Tuning a nanobody against a bacterial phosphoribosyltransferase

A phenylalanine on one of the target's helices is the landmark of this site, an aromatic ring in a patch that also offers acidic side chains and lysines. The target was a bacterial phosphoribosyltransferase, and the binder was a nanobody.

Target sequence: MRTIENIFKAISSHLLPSACIICGVFQQRALCIDCSSQLESDCLFNYECCQQCGLTLQAVELKEKRCQNCTLNAPYFDQTFCLDRYDGRLQSALHQLKYQRRLACAHGLASAWNQLMTKDLNNLQADFLLPVPLSLEKLCSRGFNQSWELARRIYCDKRIHKNPHILRRHHHTQHQASENRANRQLAIQDMFFINPRYQGQLESTSVIVFDDVMTSGATLNEIARILKDNGVSRVINWVLLRTLRPSQRSEHV

Starting nanobody: EVQLLESGGGLVQPGGSLRLSCAASGRTSDINAMGWFRQAPGKGREFVATIGRFGKQIYYGDSVKGRFTISRDNSKNTAYLQMNSLRAEDTAVYYCAAMVSRFGFLTDEDNYDYWGQGTQVTVSS

The two are predicted to dock like this:
């Protein structure tokens, strides 16, 4: 009975209307035409963004093409591409994917990326695309890594090898989880490593790292440091949603 | 391919006005920004004004802020540059340019993929 229901649900999803992941209106697409058009006009690529970390730039930063933080404290990653703001039109769909386990939202979110980002990223040359690994605790409670579920569904050049096994995350202990907030930055430094089976394969490569949300960029910076310590020459971030500086959030919402 | 055709240049007295037009044809749906650059004799090309596809990104060169206004009519695939309070230093060949990339900086001429042939603006003193 369960296997028959799963087969029927799969067939039904191809033949029946689905709800738009943004507005909920029934129609044939993952995003309805109106929501897709509004997303395109509102997306972060309609703003001047820091080439390194993807934050929107203030007027005084435009000549440098980098935000003040990246100019003063250059991160290990070389470039960041972001689809939209965290508090934009895709926030609810991402929340449903992560916390309500709605895997159908992964298809819709990836469809938004493929419609809006592929034209500009289509010719990007890289060797690997790596999802940011989820902690064991979250993987057990959630049942999947949302960054991988998105990354496996986004289009990239066939020469780019998508690999969810190269970049690994240490098991997070309860002792580390109970540490104060001031020490979380230090815990990030020990969190990631390269799977030993792949260590020789990264020398002189270019690597794309995919994440669903970029906040301060501390996680992506530590990943980039580890990758470059293992011989990677160029690290590029692909980020679905980017948080803005606190003063800019009300300006762009 | 995108083709750009400028019009509206000419001779004008100091303090006068001109309106430049740039009509785009071909694959106009690929255009994410349209801009104006100028080059006076013996000088490098200077950024004048640019406008993004959705009108959210509008930038002006420091020398023209408050005097020039860029606008865009997407139904006609045309950008306009209204130049008011013209000065002798505004004398130049004005080039329309179009950017396809969504991640290029609109004020950087290196990000513009297509260029018009230019139209002469002369402000006689």
């Amino acid at each position: 009975m369960r296997t028959i229901e799963n087969i029927f649900k799969a067939i039904s999803s191809h033949l029946l209307p689905s709800a738009c992941i943004i507005c909920g209106v029934f129609q044939q697409r993952a995003l309805c035409i109106d929501c897709s058009s509004q997303l395109e006009s509102d997306c972060l690529f309609n703003y001047e963004c820091c080439q390194q970390c993807g934050l929107t730039l203030q007027a005084v930063e435009l000549k440098e093409k980098r935000c003040q933080n990246c100019t003063l404290n250059a991160p290990y990653f070389d470039q960041t591409f972001c689809l939209d703001r965290y508090d934009g039109r895709l926030q609810s769909a991402l929340h449903q994917l992560k916390y309500q386990r709605r895997l159908a939202c992964a298809h819709g979110l990836a469809s938004a990326w493929n419609q809006l980002m592929t034209k500009d990223l289509n010719n990007l040359q890289a060797d690997f695309l790596l999802p940011v690994p989820l902690s064991l605790e979250k993987l057990c409670s959630r049942g999947f890594n949302q960054s991988w579920e998105l990354a496996r569904r986004i289009y990239c050049d066939k020469r780019i090898h998508k690999n969810p096994h190269i970049l690994r995350r240490h098991h997070h202990t309860q002792h580390q989880a109970s540490e104060n907030r001031a020490n979380r930055q230090l815990a990030i430094q020990d969190m990631f490593f390269i799977n030993p089976r792949y260590q020789g394969q990264l020398e002189s490569t270019s690597v794309i790292v995919f994440d669903d949300v970029m906040t301060s960029g501390a996680t992506l910076n530590e990943i980039a440091r580890i990758l470059k310590d293992n011989g990677v020459s160029r690290v590029i971030n692909w980020v679905l949603l980017r948080t803005l500086r606190p003063s800019q959030r009300s300006e762009h919402v | 391919e995108v083709q750009l055709l400028e019009s509206g240049g000419g001779l004008v007295q100091p303090g006068g006005s001109l309106r430049l037009s740039c009509a785009a044809s071909g694959r106009t749906s690929d255009i994410n920004a349209m801009g104006w650059f100028r080059q006076a004799p013996g000088k490098g090309r200077e950024f004048v004004a640019t406008i993004g596809r959705f009108g959210k990104q509008i930038y002006y060169g420091d020398s023209v802020k408050g005097r020039f206004t860029i606008s865009r009519d997407n139904s006609k695939n045309t950008a306009y540059l209204q130049m008011n309070s013209l000065r002798a230093e505004d004398t130049a060949v004005y080039y329309c340019a179009a950017m396809v990339s969504r991640f290029g900086f609109l004020t950087d001429e290196d990000n513009y993929d297509y260029w018009g042939q230019g139209t002469q603006v002369t402000v006689s003193s």

All structures and outcomes here were computed, and none was confirmed by experiment. Numbering runs sequentially along each chain, with no antibody scheme, and every replacement is in the binder.

The first candidate was L106R in CDR3, where the leucine only grazed target Glu48. The binder bearing it was predicted to perform like the starting design, which stayed the running best. Arg106 formed a salt bridge with Glu48 and hydrogen-bonded to the backbone of target Phe45, but binder Gln57 lost its own bond to Glu48, possibly cancelling the gain.

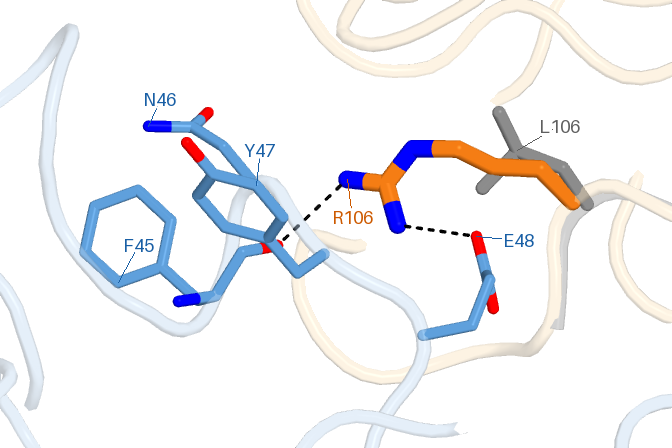
L106R beside target Phe45, Asn46 and Glu48, with the old side chain gray, the new one orange and target residues blue. Dashes in these pictures mark polar contacts in a single prediction; the text follows the consensus of the predictions, so the two can differ.

V100Y replaced a CDR3 valine that brushed target Lys119 and Asp120. Against the running best, the computed outcome was flat, and valine stayed. Tyr100 rested on Lys119 and bonded to it through its backbone, while binder Asp30 lost its salt bridge to that lysine, perhaps an even trade.

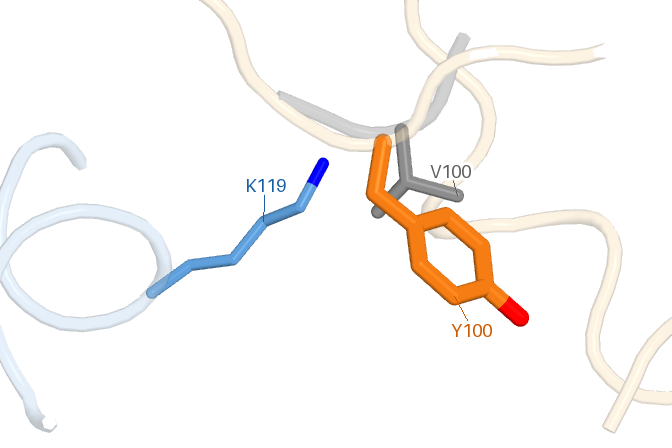
V100Y beside target Lys119.

Next came F54Y, R102K and F105I together. In CDR2, Phe54 lay against target Glu40, Ser41 and Asn46. In CDR3, Arg102 paired with target Glu40 and Asp120, and Phe105 covered target Glu48, Gln51, Leu57 and Lys65. Predicted affinity was greatly reduced, and the set was dropped. The binder could not be placed reliably, so no contacts explain the loss.

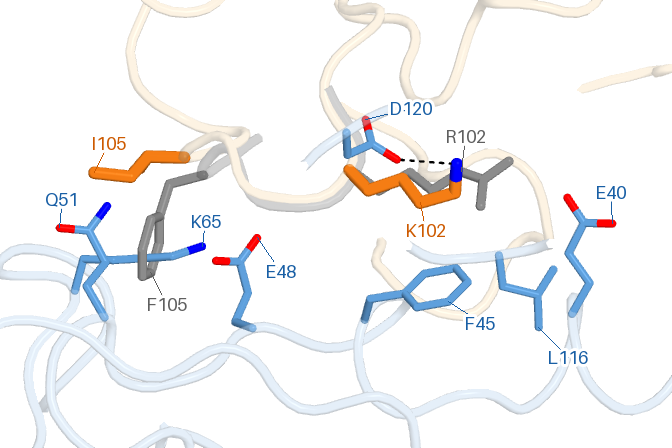
R102K and F105I among target Glu40, Glu48, Lys65 and Asp120.

R102K was then tried alone. Besides its salt bridges, the arginine leaned on target Phe45, bonded to the backbone of target Leu116 and sat near the like charge of target Lys119. The replacement strengthened modelled binding and became the running best. Lys102 gave up Glu40 but kept the Phe45, Leu116 and Asp120 contacts. It no longer crowded Lys119, so reduced repulsion may have helped.

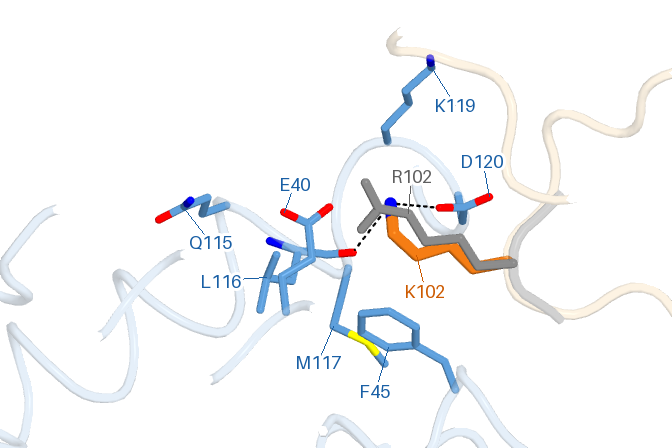
R102K among target Glu40, Phe45, Leu116, Lys119 and Asp120.

K56Y and Q57R in CDR2 were combined with K102R. Lys56 had paired with target Asp42 and bonded to the backbone of target Ser41, Gln57 had touched target Asn46, Tyr47 and Glu48, and Lys102 had held target Asp120. The prediction judged the set destabilizing for binding, and it was not kept. Arg57 gained a salt bridge to Glu48, but Tyr56 merely rested on Asn46, and Arg102 paired with target Glu40 instead of Asp120. Losing the Asp42 pair or undoing the earlier gain could each have contributed.

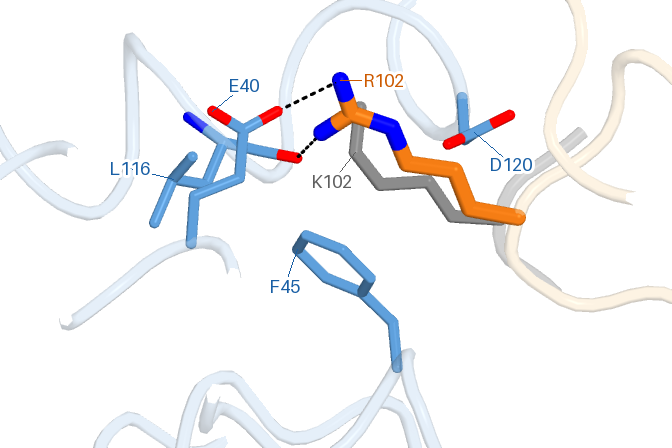
K102R beside target Glu40, Phe45, Leu116 and Asp120.

Another candidate joined Q57T, K102R and E109P, altering the glutamine bonded to target Glu48, the lysine paired with target Asp120, and a CDR3 glutamate with no lasting target contact. It appeared highly detrimental to predicted binding and was discarded. No dependable binding geometry emerged. Proline may have distorted the loop, but its effect was not isolated.

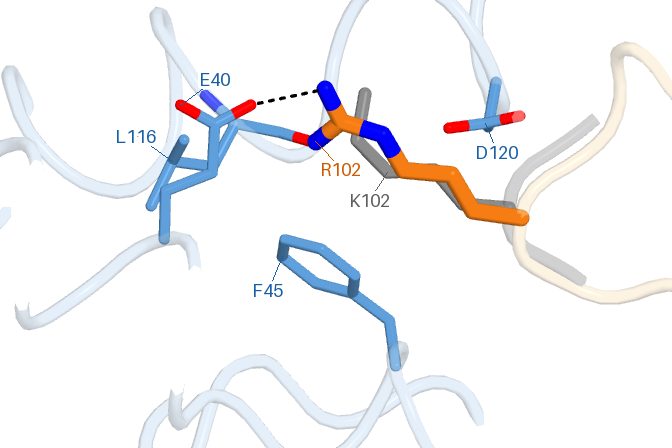
K102R with target Glu40, Phe45, Leu116 and Asp120 around it.

F54Y, Q57V and L106R followed. Phe54 lay on target Glu40, Ser41 and Asn46, while Gln57 bonded to target Glu48 and Leu106 scarcely reached it. The binder bearing all three far outperformed the running best in the prediction and took its place. Tyr54 rested on Glu40 and Ser41, and Val57 on target Tyr47. Arg106 bonded to the backbone of target Phe45, lay along Asn46, and held Glu48 through both its charge and its backbone. Binder Phe103 also reached target Leu121, although binder Arg53 lost its salt bridge to Glu40. Since L106R alone had been neutral, valine may have freed Glu48 for the arginine, but the credit cannot be divided.

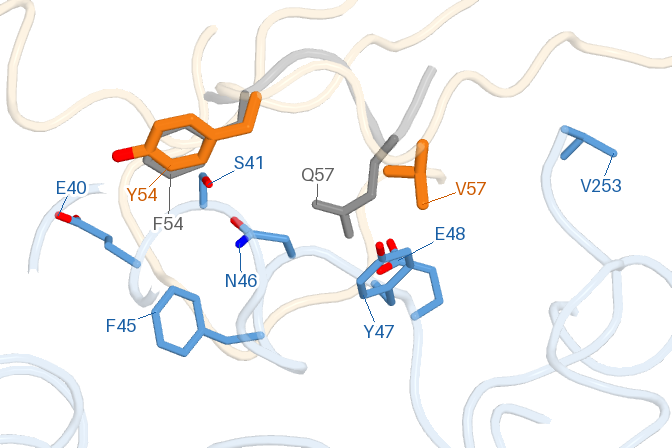
F54Y and Q57V beside target Glu40, Ser41, Tyr47 and Glu48.

Y54T, G104Y and F105I changed the tyrosine on target Glu40 and Ser41, a CDR3 glycine skimming target Glu48, and the neighboring phenylalanine, which now also touched target Leu62. The computed outcome was strongly negative, leaving the running best in place. The binder's position was uncertain, so crowding from a ring in place of glycine is only a guess.

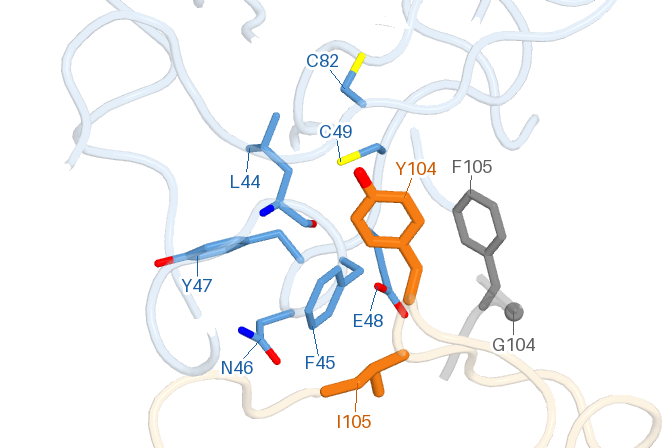
F105I and G104Y laid onto the earlier design's pose, near target Phe45, Tyr47, Glu48 and Cys49.

K56G, F105I and D108S replaced the lysine paired with target Asp42, the ring lying against target Leu57 and Leu62, and a CDR3 aspartate paired with target Lys65. Expected affinity fell sharply, and none was retained. There was no trustworthy complex to inspect, though glycine and serine could not have preserved those salt bridges.

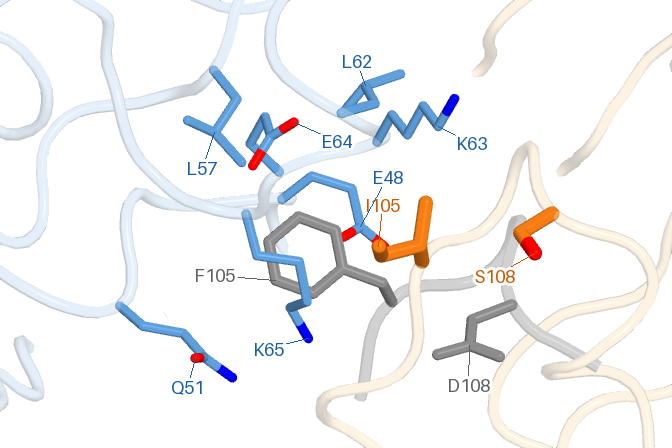
F105I and D108S near target Glu48, Leu57, Leu62 and Lys65.

D30T, I58Q and R106K came next. Asp30 in CDR1 paired with target Lys119, Ile58 in CDR2 brushed target Val253, and Arg106 linked target Phe45 and Glu48. The set greatly weakened modelled binding and was dropped. Thr30 and Gln58 made no persistent contacts, while Lys106 kept the Glu48 salt bridge but bonded to the backbone of target Asn46 instead of Phe45. That shift and the lost Lys119 pair are both plausible causes.

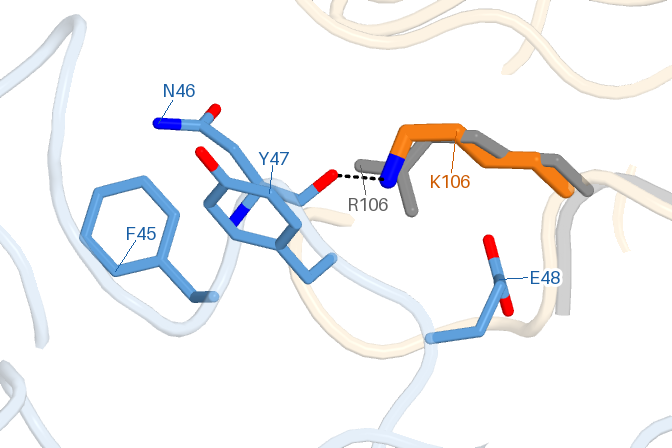
R106K beside target Phe45, Asn46, Tyr47 and Glu48.

V100T exchanged the valine at the fringe of target Asp120 for a polar residue of similar shape. The computed verdict was neutral, so valine remained. Threonine made equally little contact, suggesting that this position contributed little.

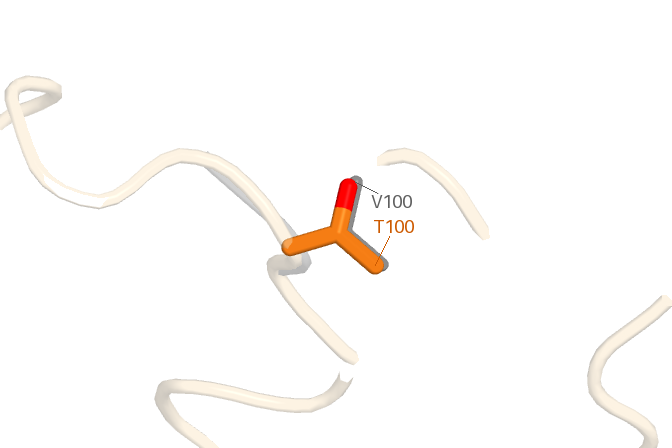
V100T, with no target residue close enough to be drawn.

F103H changed the CDR3 ring nestled among target Phe45, Phe81, Met117, Asp120 and Leu121. It appeared very detrimental to predicted binding and was not kept. His103 bonded to the Phe45 backbone but lost Phe81, Met117 and Leu121. A smaller, polar ring probably suited this largely hydrophobic pocket poorly.

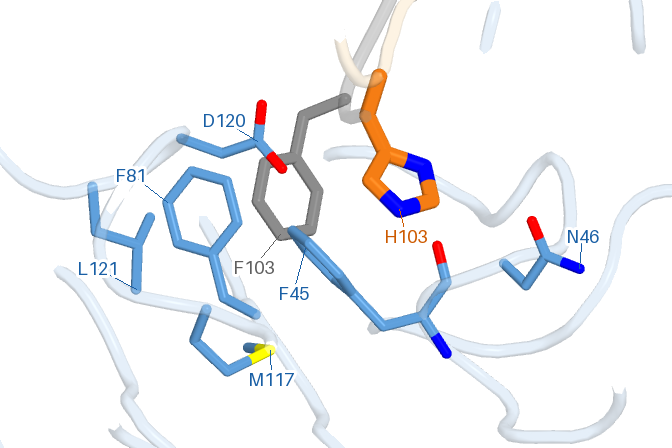
F103H among target Phe45, Phe81, Met117 and Leu121.

F105L replaced the ring spanning target Glu48, Gln51, Leu57, Leu62 and Lys65. This binder was predicted to underperform the running best and was set aside. Leu105 retained only Glu48 and Lys65, apparently lacking the reach to cover the patch.

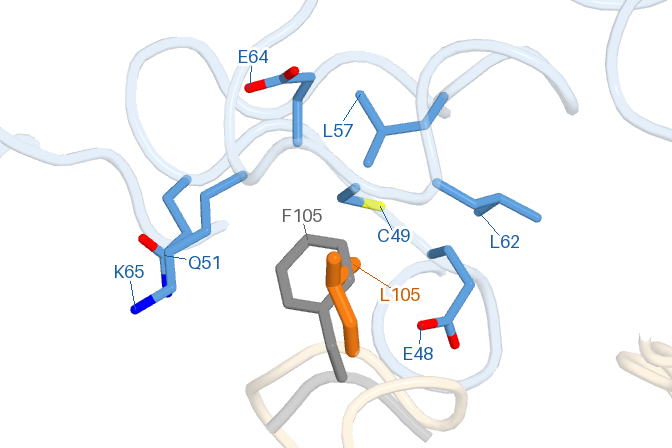
F105L beside target Glu48, Gln51, Leu57, Leu62 and Lys65.

F103L put leucine in place of the ring in the pocket around target Phe45. The computed result was strongly negative, and phenylalanine stayed. Leu103 touched target Phe45, Phe81 and Asp120 but missed Met117 and Leu121, suggesting that the pocket needed size as well as hydrophobicity.

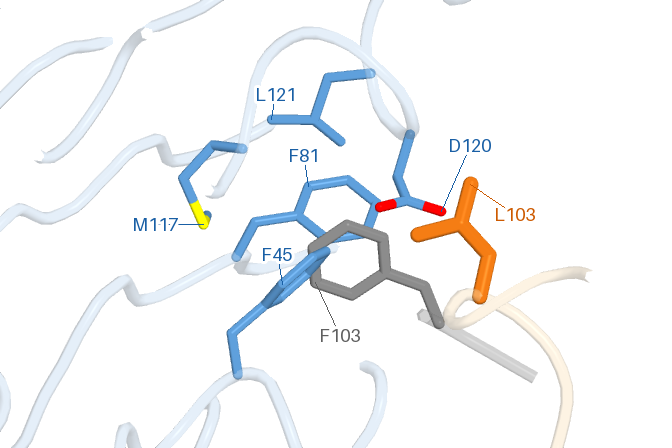
F103L among target Phe45, Phe81, Met117 and Leu121.

R53Y, V57P and R106F replaced a CDR2 arginine now only just touching target Glu40, the valine on target Tyr47, and the arginine holding target Glu48. Predicted affinity was much reduced, and the set was rejected. No reliable arrangement was found. Phenylalanine cannot form a salt bridge and proline may have strained CDR2, but neither was tested alone.

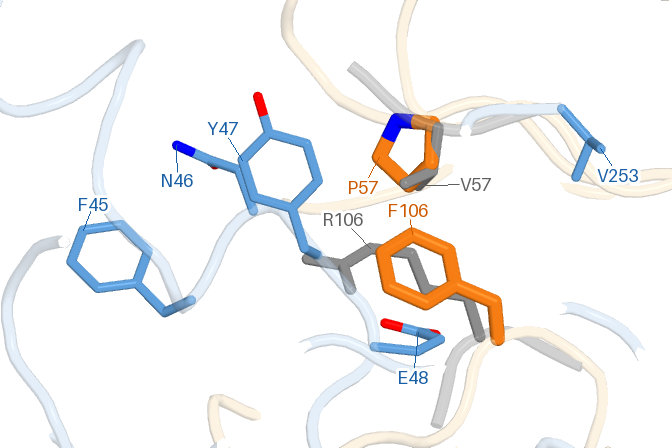
R106F and V57P laid onto the earlier design's pose, near target Phe45, Tyr47 and Glu48.

F105Y added a hydroxyl to the ring lying across target Glu48, Gln51, Leu57, Leu62 and Lys65. It left modelled binding about unchanged, and phenylalanine was retained. Tyr105 kept its packing only against Lys65 but hydrogen-bonded to the backbones of target Cys49 and Gln51, which may have compensated.

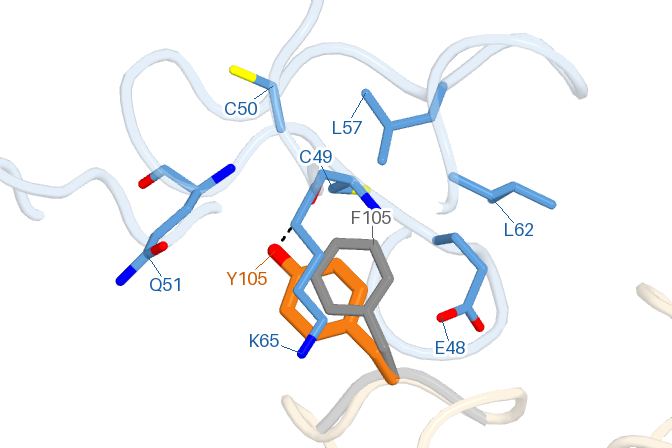
F105Y beside target Cys49, Gln51 and Lys65.

The best design overall carried F54Y, Q57V, R102K and L106R. It was predicted to bind far better than the start, with a confidently modelled interface.

Final nanobody: EVQLLESGGGLVQPGGSLRLSCAASGRTSDINAMGWFRQAPGKGREFVATIGRYGKVIYYGDSVKGRFTISRDNSKNTAYLQMNSLRAEDTAVYYCAAMVSKFGFRTDEDNYDYWGQGTQVTVSS

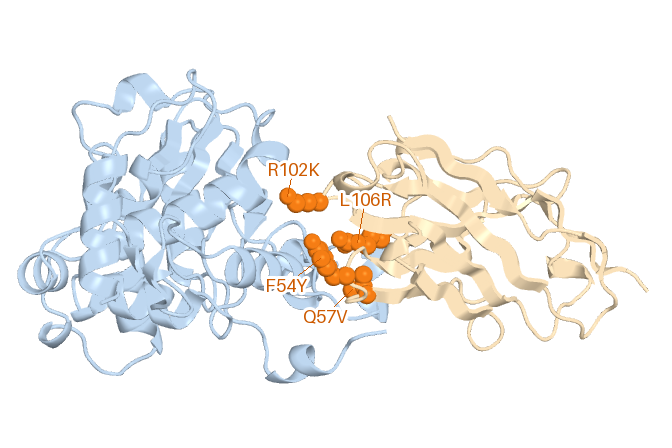
The whole final complex, with the target pale blue, the binder pale orange and side chains that differ from the start as orange spheres.

The predictions favor an interface carried by CDR3. Binder position 103 wants a large nonpolar ring against target Phe45, Phe81, Met117 and Leu121, and position 105 wants an aromatic, either phenylalanine or tyrosine. At binder position 102, lysine is preferred to arginine beside target Asp120 and Lys119. Arginine at binder position 106, facing target Glu48, was favored in company with Val57 and Tyr54.

Around that core, the favored design keeps binder Asp30, Lys56 and Asp108 paired with target Lys119, Asp42 and Lys65, respectively, although none of these was changed alone. The predictions argue against histidine or leucine at binder position 103 and leucine at 105. Isoleucine at 105, proline at 57 or 109, and bulk at 104 also deserve caution, though they appeared only alongside other replacements.